# Designing a nanobody against a Bacillus RmlD-like protein

The target is an RmlD-like substrate binding domain-containing protein from Bacillus.

Target sequence: MKKLLILGASGLIGKALAEQVREDFKIYATYHSAVNRTVSERDIQLDVGDPGAAGSLISSIRPDITVSCLRGDFSAQLKFHQELAEAMKDGNSMLYYFSTANVFDGDFSKHHNENDMPQSQTDYGRFKIRCESMLQGVLGERAAIIRIPAIWGKKSQRLSHLKDALQKKEGMEAYTNLACNHLTDVQLARAVSYMMENRLKGIFHLGTKDMLSQFAFAARLAERLPGNQESIRPVIFEDEHNSYHFGLESIRQDIPPHLVFSHDDMIEELLK

Starting nanobody, numbered sequentially along the chain: EVQLVESGGGLVQAGGSLRLSCVASGIDFDSLVLAWYRQPPGNERDWVATIFVVRTSYADSVKGRFTVSRDNAKNTLYLQMNSLEPEDTATYYCWDNDNFIWGQGTLVTVSS

In silico complex, binder last:
């Protein structure tokens, strides 16, 4: 049975991935806080700030696949991932690194595909671009980059806050002219499982194949939920005469059609 | 879990200044779409300012007098309010558009 190391396994994505592949891998999972988080029987406490921690994990576990879902201090993460890549450099294992739609937050004139050049005006987006470039520089094709939009889950804060807003007078605001795509934690985990099983390489944009404005997406969720749909108030982002695009398009043809989801598929999965 | 806590409200005389703060707990703070709204007594909540990435925008009624900014190291959103007028009296709320969260609000009273 192949060994899978999940870095930062206590979050929404890490838990969904571990559950998706629990019968396929010997899972080693890291967490930062010791509080009641068991993704596997091989949970490992990790402080990304500890020098040599990345090398120690790789040398002791010798994973066939590593997936990084880490969060936290950008400088500490950059150093950790550099150590991780150096420790993996002379081996044959794959790294799947979660990146973000924010690598394109310097250009809202269009949605972006995997061939578009990243450009970011935030520390977060620039940090992710630096990690992408460094990992591919050290590991080449063995570093696969997975860019994602906002990920939703049945237990996600986003869903619980939307449900609360529908029940309360204060409600919520949603932009009519800012569009993106979405994906559930479960659907993301299915796609990533396929990519790991088939050792797919390169840059991946994982999200629904269609785009919705923030308002349209929230309204469609509200149609399926109890509460007052008028609690979702339409608002304009910046300039009413402009449309703003923050979606991840994909031009890849090696993901099978049953793992390319529409918003209809995403909403059904989220609310079933 | 993201939480928003406003502070800095109070009583100020017309022509004065205040700076409001909103502390957010989140690891990707500077990638959030964050906004200030205000609710005058007995009235509906009005948009004041938005910040996303380096882009800022303002309601016409506050343009030139208010400045939205953020300190990513402190996970804090600011609203600098200058040349305050009695019609600026309201409860001010910060809003996280990505996680759909309102703060608790902080009251600003501008006396003539």
């Amino acid at each position: 049975m192949k060994k899978l190391l999940i870095l930062g396994a206590s979050g929404l994505i890490g838990k969904a991935l571990a559950e998706q592949v629990r019968e396929d891998f010997k899972i080693y999972a890291t967490y930062h806080s010791a509080v009641n988080r068991t993704v596997s029987e091989r949970d490992i406490q990790l402080d990304v700030g500890d020098p040599g921690a990345a090398g120690s994990l790789i040398s002791s576990i010798r994973p066939d696949i590593t997936v990084s879902c880490l969060r936290g201090d950008f400088s500490a993460q950059l150093k950790f991932h550099q150590e991780l890549a150096e420790a993996m450099k002379d081996g044959n294992s794959m790294l799947y690194y979660f990146s973000t739609a924010n690598v394109f937050d310097g250009d809202f004139s269009k949605h972006h595909n995997e061939n578009d050049m990243p450009q970011s005006q935030t520390d977060y987006g620039r940090f992710k671009i630096r990690c992408e470039s460094m990992l591919q520089g050290v590991l080449g094709e063995r570093a696969a980059i997975i860019r994602i939009p906002a990920i939703w889950g049945k237990k996600s804060q986003r869903l619980s806050h939307l449900k609360d807003a529908l029940q309360k007078k204060e409600g919520m605001e949603a932009y009519t002219n800012l569009a993106c795509n979405h994906l559930t934690d479960v659907q993301l985990a299915r796609a990533v499982s396929y990519m790991m099983e088939n050792r797919l390489k390169g840059i991946f944009h994982l999200g629904t194949k269609d785009m919705l404005s923030q308002f349209a997406f929230a309204a469609r969720l509200a149609e399926r939920l109890p509460g007052n749909q008028e609690s979702i108030r339409p608002v304009i982002f910046e300039d009413e005469h402009n449309s703003y695009h923050f979606g991840l398009e994909s031009i890849r043809q090696d993901i099978p059609p049953h793992l390319v989801f529409s918003h209809d598929d995403m909403i059904e999965e989220l609310l079933k | 879990e993201v939480q928003l806590v406003e502070s800095g409200g109070g009583l100020v005389q017309a022509g004065g200044s205040l700076r409001l703060s909103c502390v957010a707990s989140g690891i990707d703070f500077d990638s959030l779409v964050l906004a200030w709204y205000r609710q005058p007594p007995g009235n509906e909540r009005d948009w004041v300012a938005t910040i996303f990435v380096v882009r800022t925008s303002y309601a016409d009624s506050v343009k030139g007098r208010f400045t939205v900014s953020r300190d990513n190291a402190k996970n804090t959103l600011y609203l600098q309010m200058n040349s305050l007028e009695p019609e600026d009296t309201a409860t001010y709320y910060c809003w996280d558009n990505d996680n759909f969260i309102w703060g608790q609000g902080t009251l600003v009273t501008v006396s003539s």

Nothing here has been measured: the structures and all effects on binding are a model's predictions.

## 1. F52D, S57T and D98Y

How would F52D, S57T and D98Y together change the interaction with the target? They are predicted to weaken it.

In the starting design, CDR2's Phe52 rests against the target's Phe108, Phe237 and Phe246, and Ser57 touches its Glu238. In CDR3, the backbone of Asp98 hydrogen-bonds to target Arg158. The candidate cannot be placed confidently on the target. A charge among aromatic rings is a plausible cause, but the three changes cannot be judged separately here.

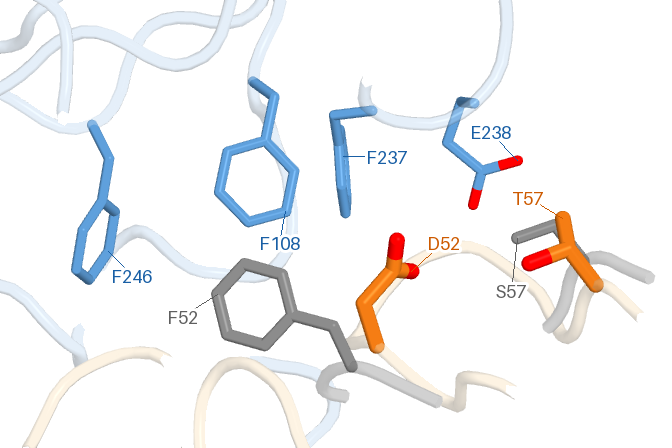
F52D and S57T are shown with target Phe108, Phe237, Glu238 and Phe246, with old side chains gray, new ones orange and target residues blue. Dashes in these pictures mark polar contacts in a single prediction; the description keeps to bonds found in a majority of the models.

## 2. F52S

How does the F52S candidate stack up against the current lead, still the starting design? It falls behind in predicted binding.

Serine replaces the ring that meets the target's phenylalanine cluster with a small polar group, and no reliable binding arrangement emerges. Since serine is uncharged, losing nonpolar bulk here appears costly in itself.

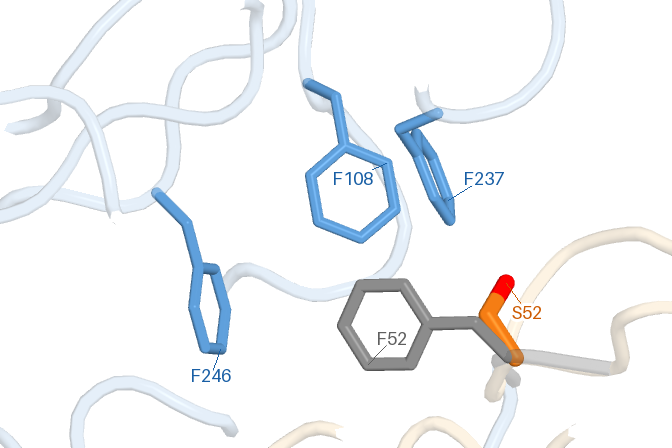
F52S is laid onto the earlier design's pose, beside target Phe108, Phe237 and Phe246.

## 3. V53M

Is it true that V53M would impair recognition of the target? Yes, recognition is predicted to suffer.

Val53 in CDR2 sits against target Asp105, Phe108, Gln121 and Thr122. With methionine, the model finds no convincing complex. The longer side chain may not fit a spot already so closely surrounded.

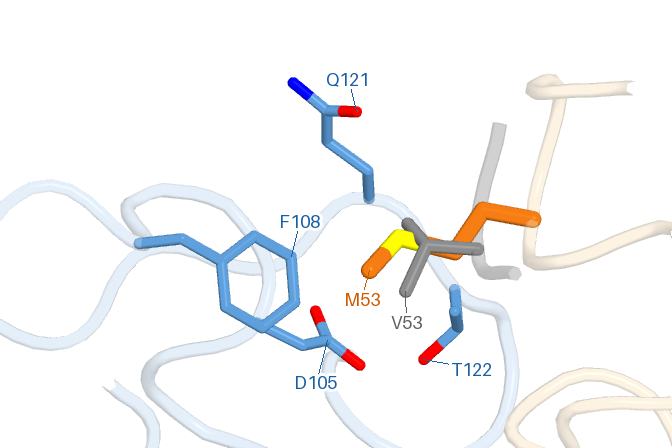
V53M is shown with target Asp105, Phe108, Gln121 and Thr122.

## 4. T50F

Is T50F a good idea or a bad idea for binding? A bad one by the model's estimate, as binding drops.

Thr50 in CDR2 only grazes target Tyr175 and Phe237. A phenyl ring might seem a natural partner for them, yet the candidate's position becomes uncertain. There may be too little room for a ring.

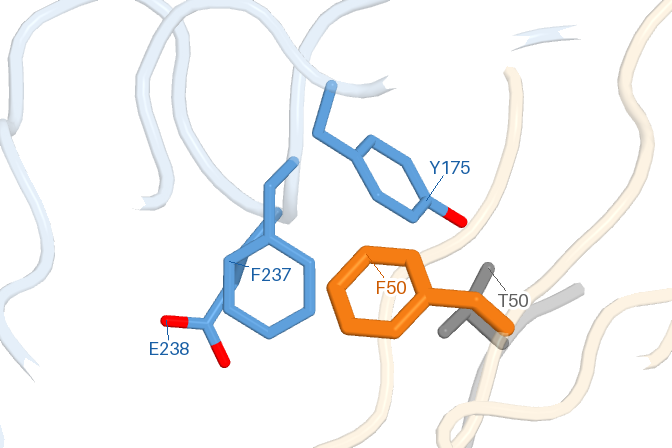
T50F is shown with target Tyr175, Phe237 and Glu238.

## 5. F52D

Is a nanobody with F52D alone a weaker or stronger partner for the target? Weaker, the prediction suggests.

Again the model cannot settle on a placement, so this change is harmful even without S57T and D98Y. Aspartate gives up the ring that meets target Phe108, Phe237 and Phe246, and would probably have to shed water with no positive charge in that cluster to compensate.

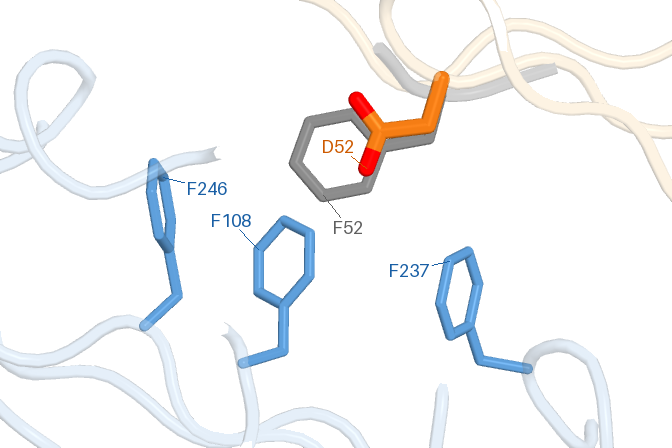
F52D is laid onto the earlier design's pose, beside target Phe108, Phe237 and Phe246.

## 6. F100R

Does F100R reduce the binder's affinity for the target? Yes, the predicted affinity falls.

Phe100 in CDR3 lies against target Trp152 and Met172, a second hydrophobic patch. The arginine candidate yields no trustworthy complex. Arginine is large enough, but its charged tip is probably a poor substitute for a ring on this surface.

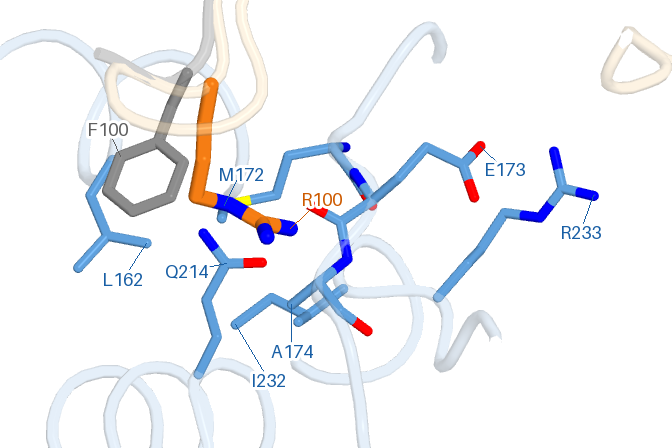
F100R is laid onto the earlier design's pose, among target residues including Leu162, Met172, Glu173 and Gln214.

## 7. V53A

How would V53A change the interaction with the target? It is predicted to strengthen it greatly.

Where valine touches target Asp105, Phe108, Gln121 and Thr122, alanine keeps only Gln121. In CDR1, Ile27 also leaves target Arg71, and Asp28 leaves target Tyr124. The contacts, all losses, do not explain the gain. Taken with methionine's result, it suggests a crowded site where a smaller side chain lets CDR2 settle better. V53A is carried forward in the new lead.

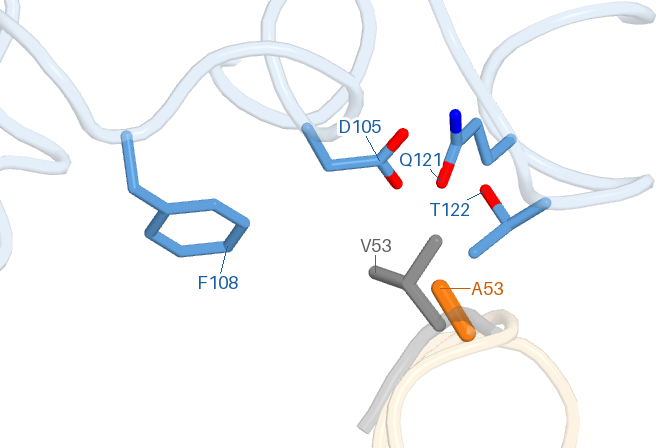
V53A is shown with target Asp105, Phe108, Gln121 and Thr122.

## 8. F100Y

How does the F100Y candidate compare with the current lead? The two are roughly level in computed binding.

Tyrosine preserves the CDR3 ring's packing against target Trp152 and Met172 and also reaches Leu162. The patch seems to accept a hydroxyl provided the ring remains, though the added contact brings no clear benefit. The lead keeps Phe100.

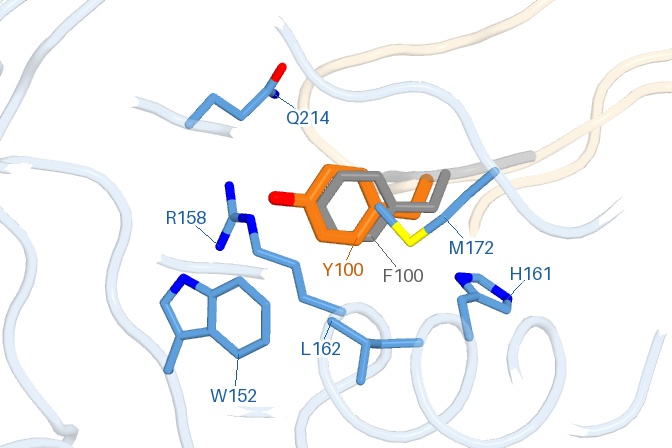
F100Y is shown with target Trp152, Arg158, His161, Leu162, Met172 and Gln214.

## 9. F29Y

Would F29Y impair recognition of the target? No, the model expects recognition to improve.

Neither phenylalanine nor tyrosine at this CDR1 position touches the target consistently in this comparison. The differences lie elsewhere: binder Leu32 now meets target Phe108 and Phe246, and binder Thr50 meets Phe237. Binder Asp30 moves away from target Asp123, giving up a hydrogen bond to its backbone but also escaping a nearby negative charge.

The benefit may therefore be indirect, with a shifted loop improving hydrophobic packing and easing repulsion. F29Y joins V53A in the lead.

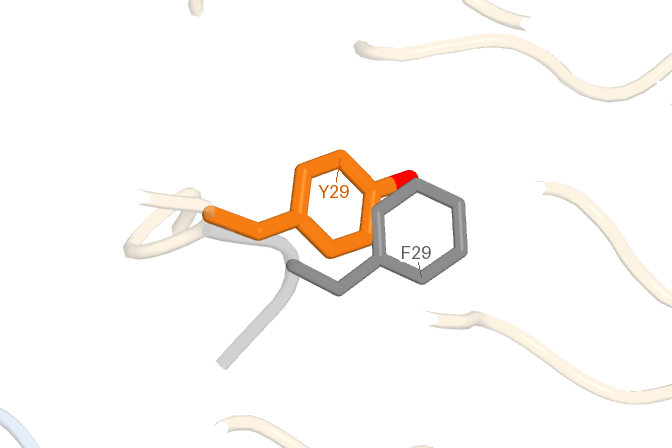
F29Y is shown with no target residue close enough to be drawn.

## 10. F100N

Is F100N a good or a bad move for binding? A very bad one, with a large predicted drop.

The lead's Phe100 contacts target Trp152, Met172 and Gln214. Asparagine retains only Met172, while adding a hydrogen bond to the backbone of target His161. Binder Val54, Ser57 and Asn97 also lose touch with target Thr122, Phe237 and Tyr175, respectively. The new polar bond apparently cannot replace the ring's hydrophobic packing.

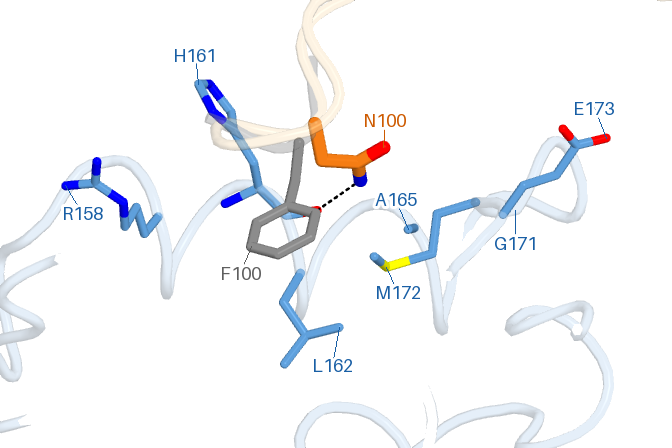
F100N is shown among target residues including His161, Leu162, Met172 and Glu173.

## 11. V54A

Is the V54A candidate a weaker or stronger partner for the target? Apparently neither, in the model.

Val54 in CDR2 touches target Gln121 and Thr122, and alanine holds on to Gln121 alone. The Thr122 contact seems dispensable, and the reward for trimming position 53 does not extend to its neighbor. The lead keeps Val54.

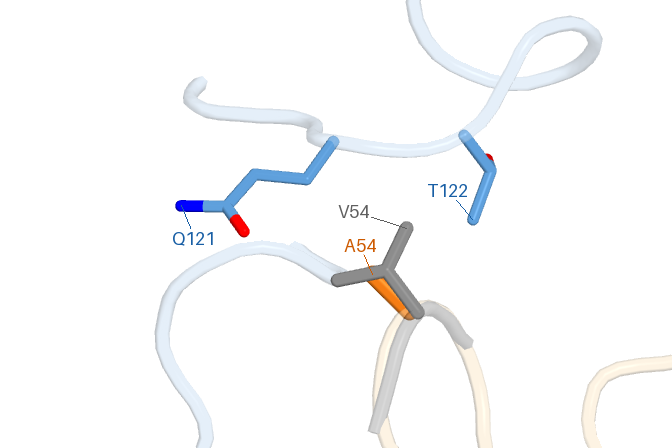
V54A is shown with target Gln121 and Thr122.

## 12. F52I, N99A and I101V

Do F52I, N99A and I101V together reduce affinity for the target? Yes, predicted affinity falls sharply.

In the current lead, Phe52 contacts target Phe108, Leu178, Phe237 and Tyr244. Isoleucine keeps just Phe108 and Phe237. In CDR3, Ala99 preserves the backbone hydrogen bond to target His161, and Val101 still rests on that histidine. Elsewhere, binder Thr50 gains a hydrogen bond to target Tyr175 and Ser57 meets target Glu238, while binder Val33 and Val54 lose Tyr175 and Thr122, respectively.

Isoleucine's branching close to the backbone may fit poorly, or the smaller CDR3 side chains may support their loop less well. No single change can be blamed.

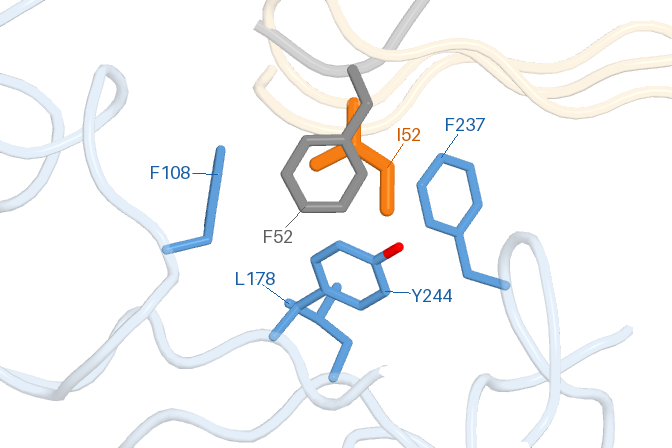
F52I is shown with target Phe108, Leu178, Phe237 and Tyr244.

## 13. W95F

How would W95F change the interaction with the target? It is expected to weaken it greatly.

Trp95 in CDR3 presses against target Met172, whereas phenylalanine only brushes Met172 and Glu173. Binder Asn97 gains a hydrogen bond to the backbone of target Glu173, and binder Val54 loses target Thr122. Being aromatic seems insufficient here: tryptophan's larger double ring is probably needed to fill the space.

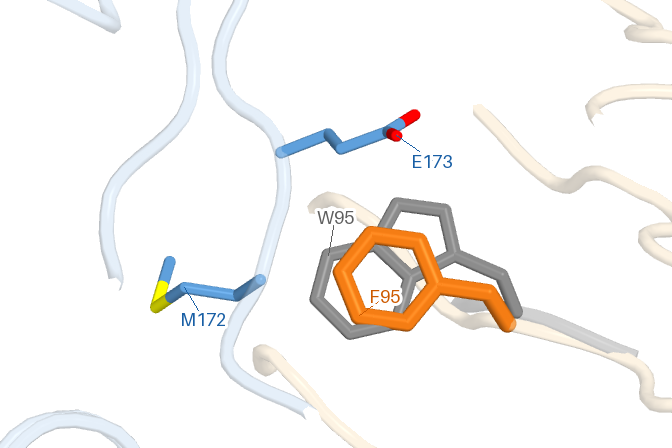
W95F is shown with target Met172 and Glu173.

## 14. D28T, F52L and F100Y

How does a candidate with D28T, F52L and F100Y stack up against the current lead? It comes out ahead in predicted binding.

In CDR1, Asp28 only skims target Arg71, and threonine makes no lasting contact. Leu52 keeps target Phe108 and Phe237 but releases Leu178 and Tyr244. Tyr100 keeps target Trp152 and Met172 and trades Gln214 for Leu162. Around them, binder Leu32 picks up target Leu178, Ile27 regains target Arg71, Thr50 hydrogen-bonds to target Tyr175, and Val54 loses target Thr122.

F100Y alone made little difference in an earlier lead, and the other changes are not tested singly, so the credit belongs to the combination. Leucine touches the same residues as isoleucine in candidate 12, so contacts at position 52 cannot explain the opposite outcomes. All three changes are kept.

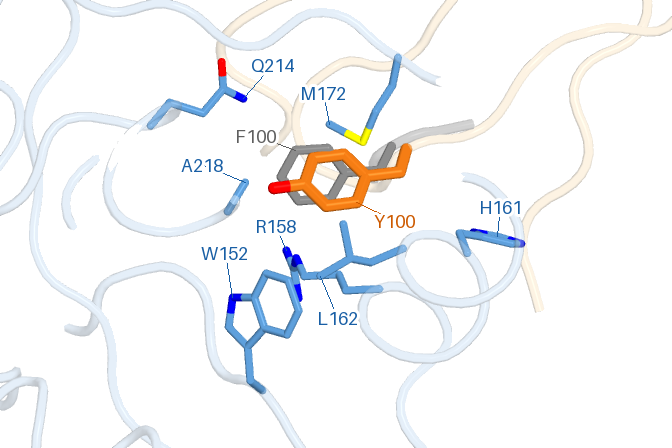
F100Y is shown with target Trp152, Arg158, His161, Leu162, Met172, Gln214 and Ala218.

## The resulting design

The best design carries D28T, F29Y, F52L, V53A and F100Y. Its predicted binding is far better than the starting nanobody's, and its interface is modelled with confidence.

Final sequence: EVQLVESGGGLVQAGGSLRLSCVASGITYDSLVLAWYRQPPGNERDWVATILAVRTSYADSVKGRFTVSRDNAKNTLYLQMNSLEPEDTATYYCWDNDNYIWGQGTLVTVSS

In this complex, binder Tyr29 does reach the target, at Gly72, Phe74 and Tyr124, and Ala53 lies against target Asp105 and Phe108.

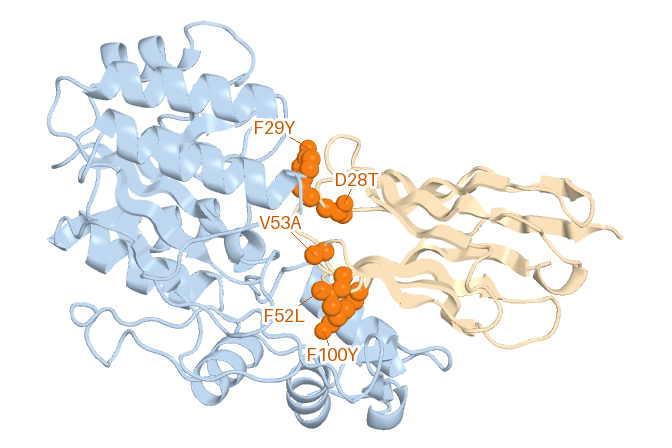
The whole final complex is shown with the target pale blue, the binder pale orange and the side chains that differ from the start as orange spheres.

## What this target wants from a binder

The predictions favor covering two hydrophobic patches. Around target Phe108 and Phe237, they favor a sizable nonpolar residue at binder position 52, either phenylalanine or, in the final combination, leucine, supported by Leu32. Around target Trp152 and Met172, they favor tryptophan at binder position 95 and phenylalanine or tyrosine at 100.

Beside the first patch, small side chains do better: alanine at binder position 53 and threonine at 50. Position 54 accepts valine or alanine, and tyrosine is preferred to phenylalanine at 29. CDR3's hydrogen bonds to target Arg158, His161 and Gln214 appear in both the starting and final designs and look worth preserving.

The predictions argue against aspartate or serine at binder position 52, arginine or asparagine at 100, added bulk at 50 or 53, and a smaller ring at 95.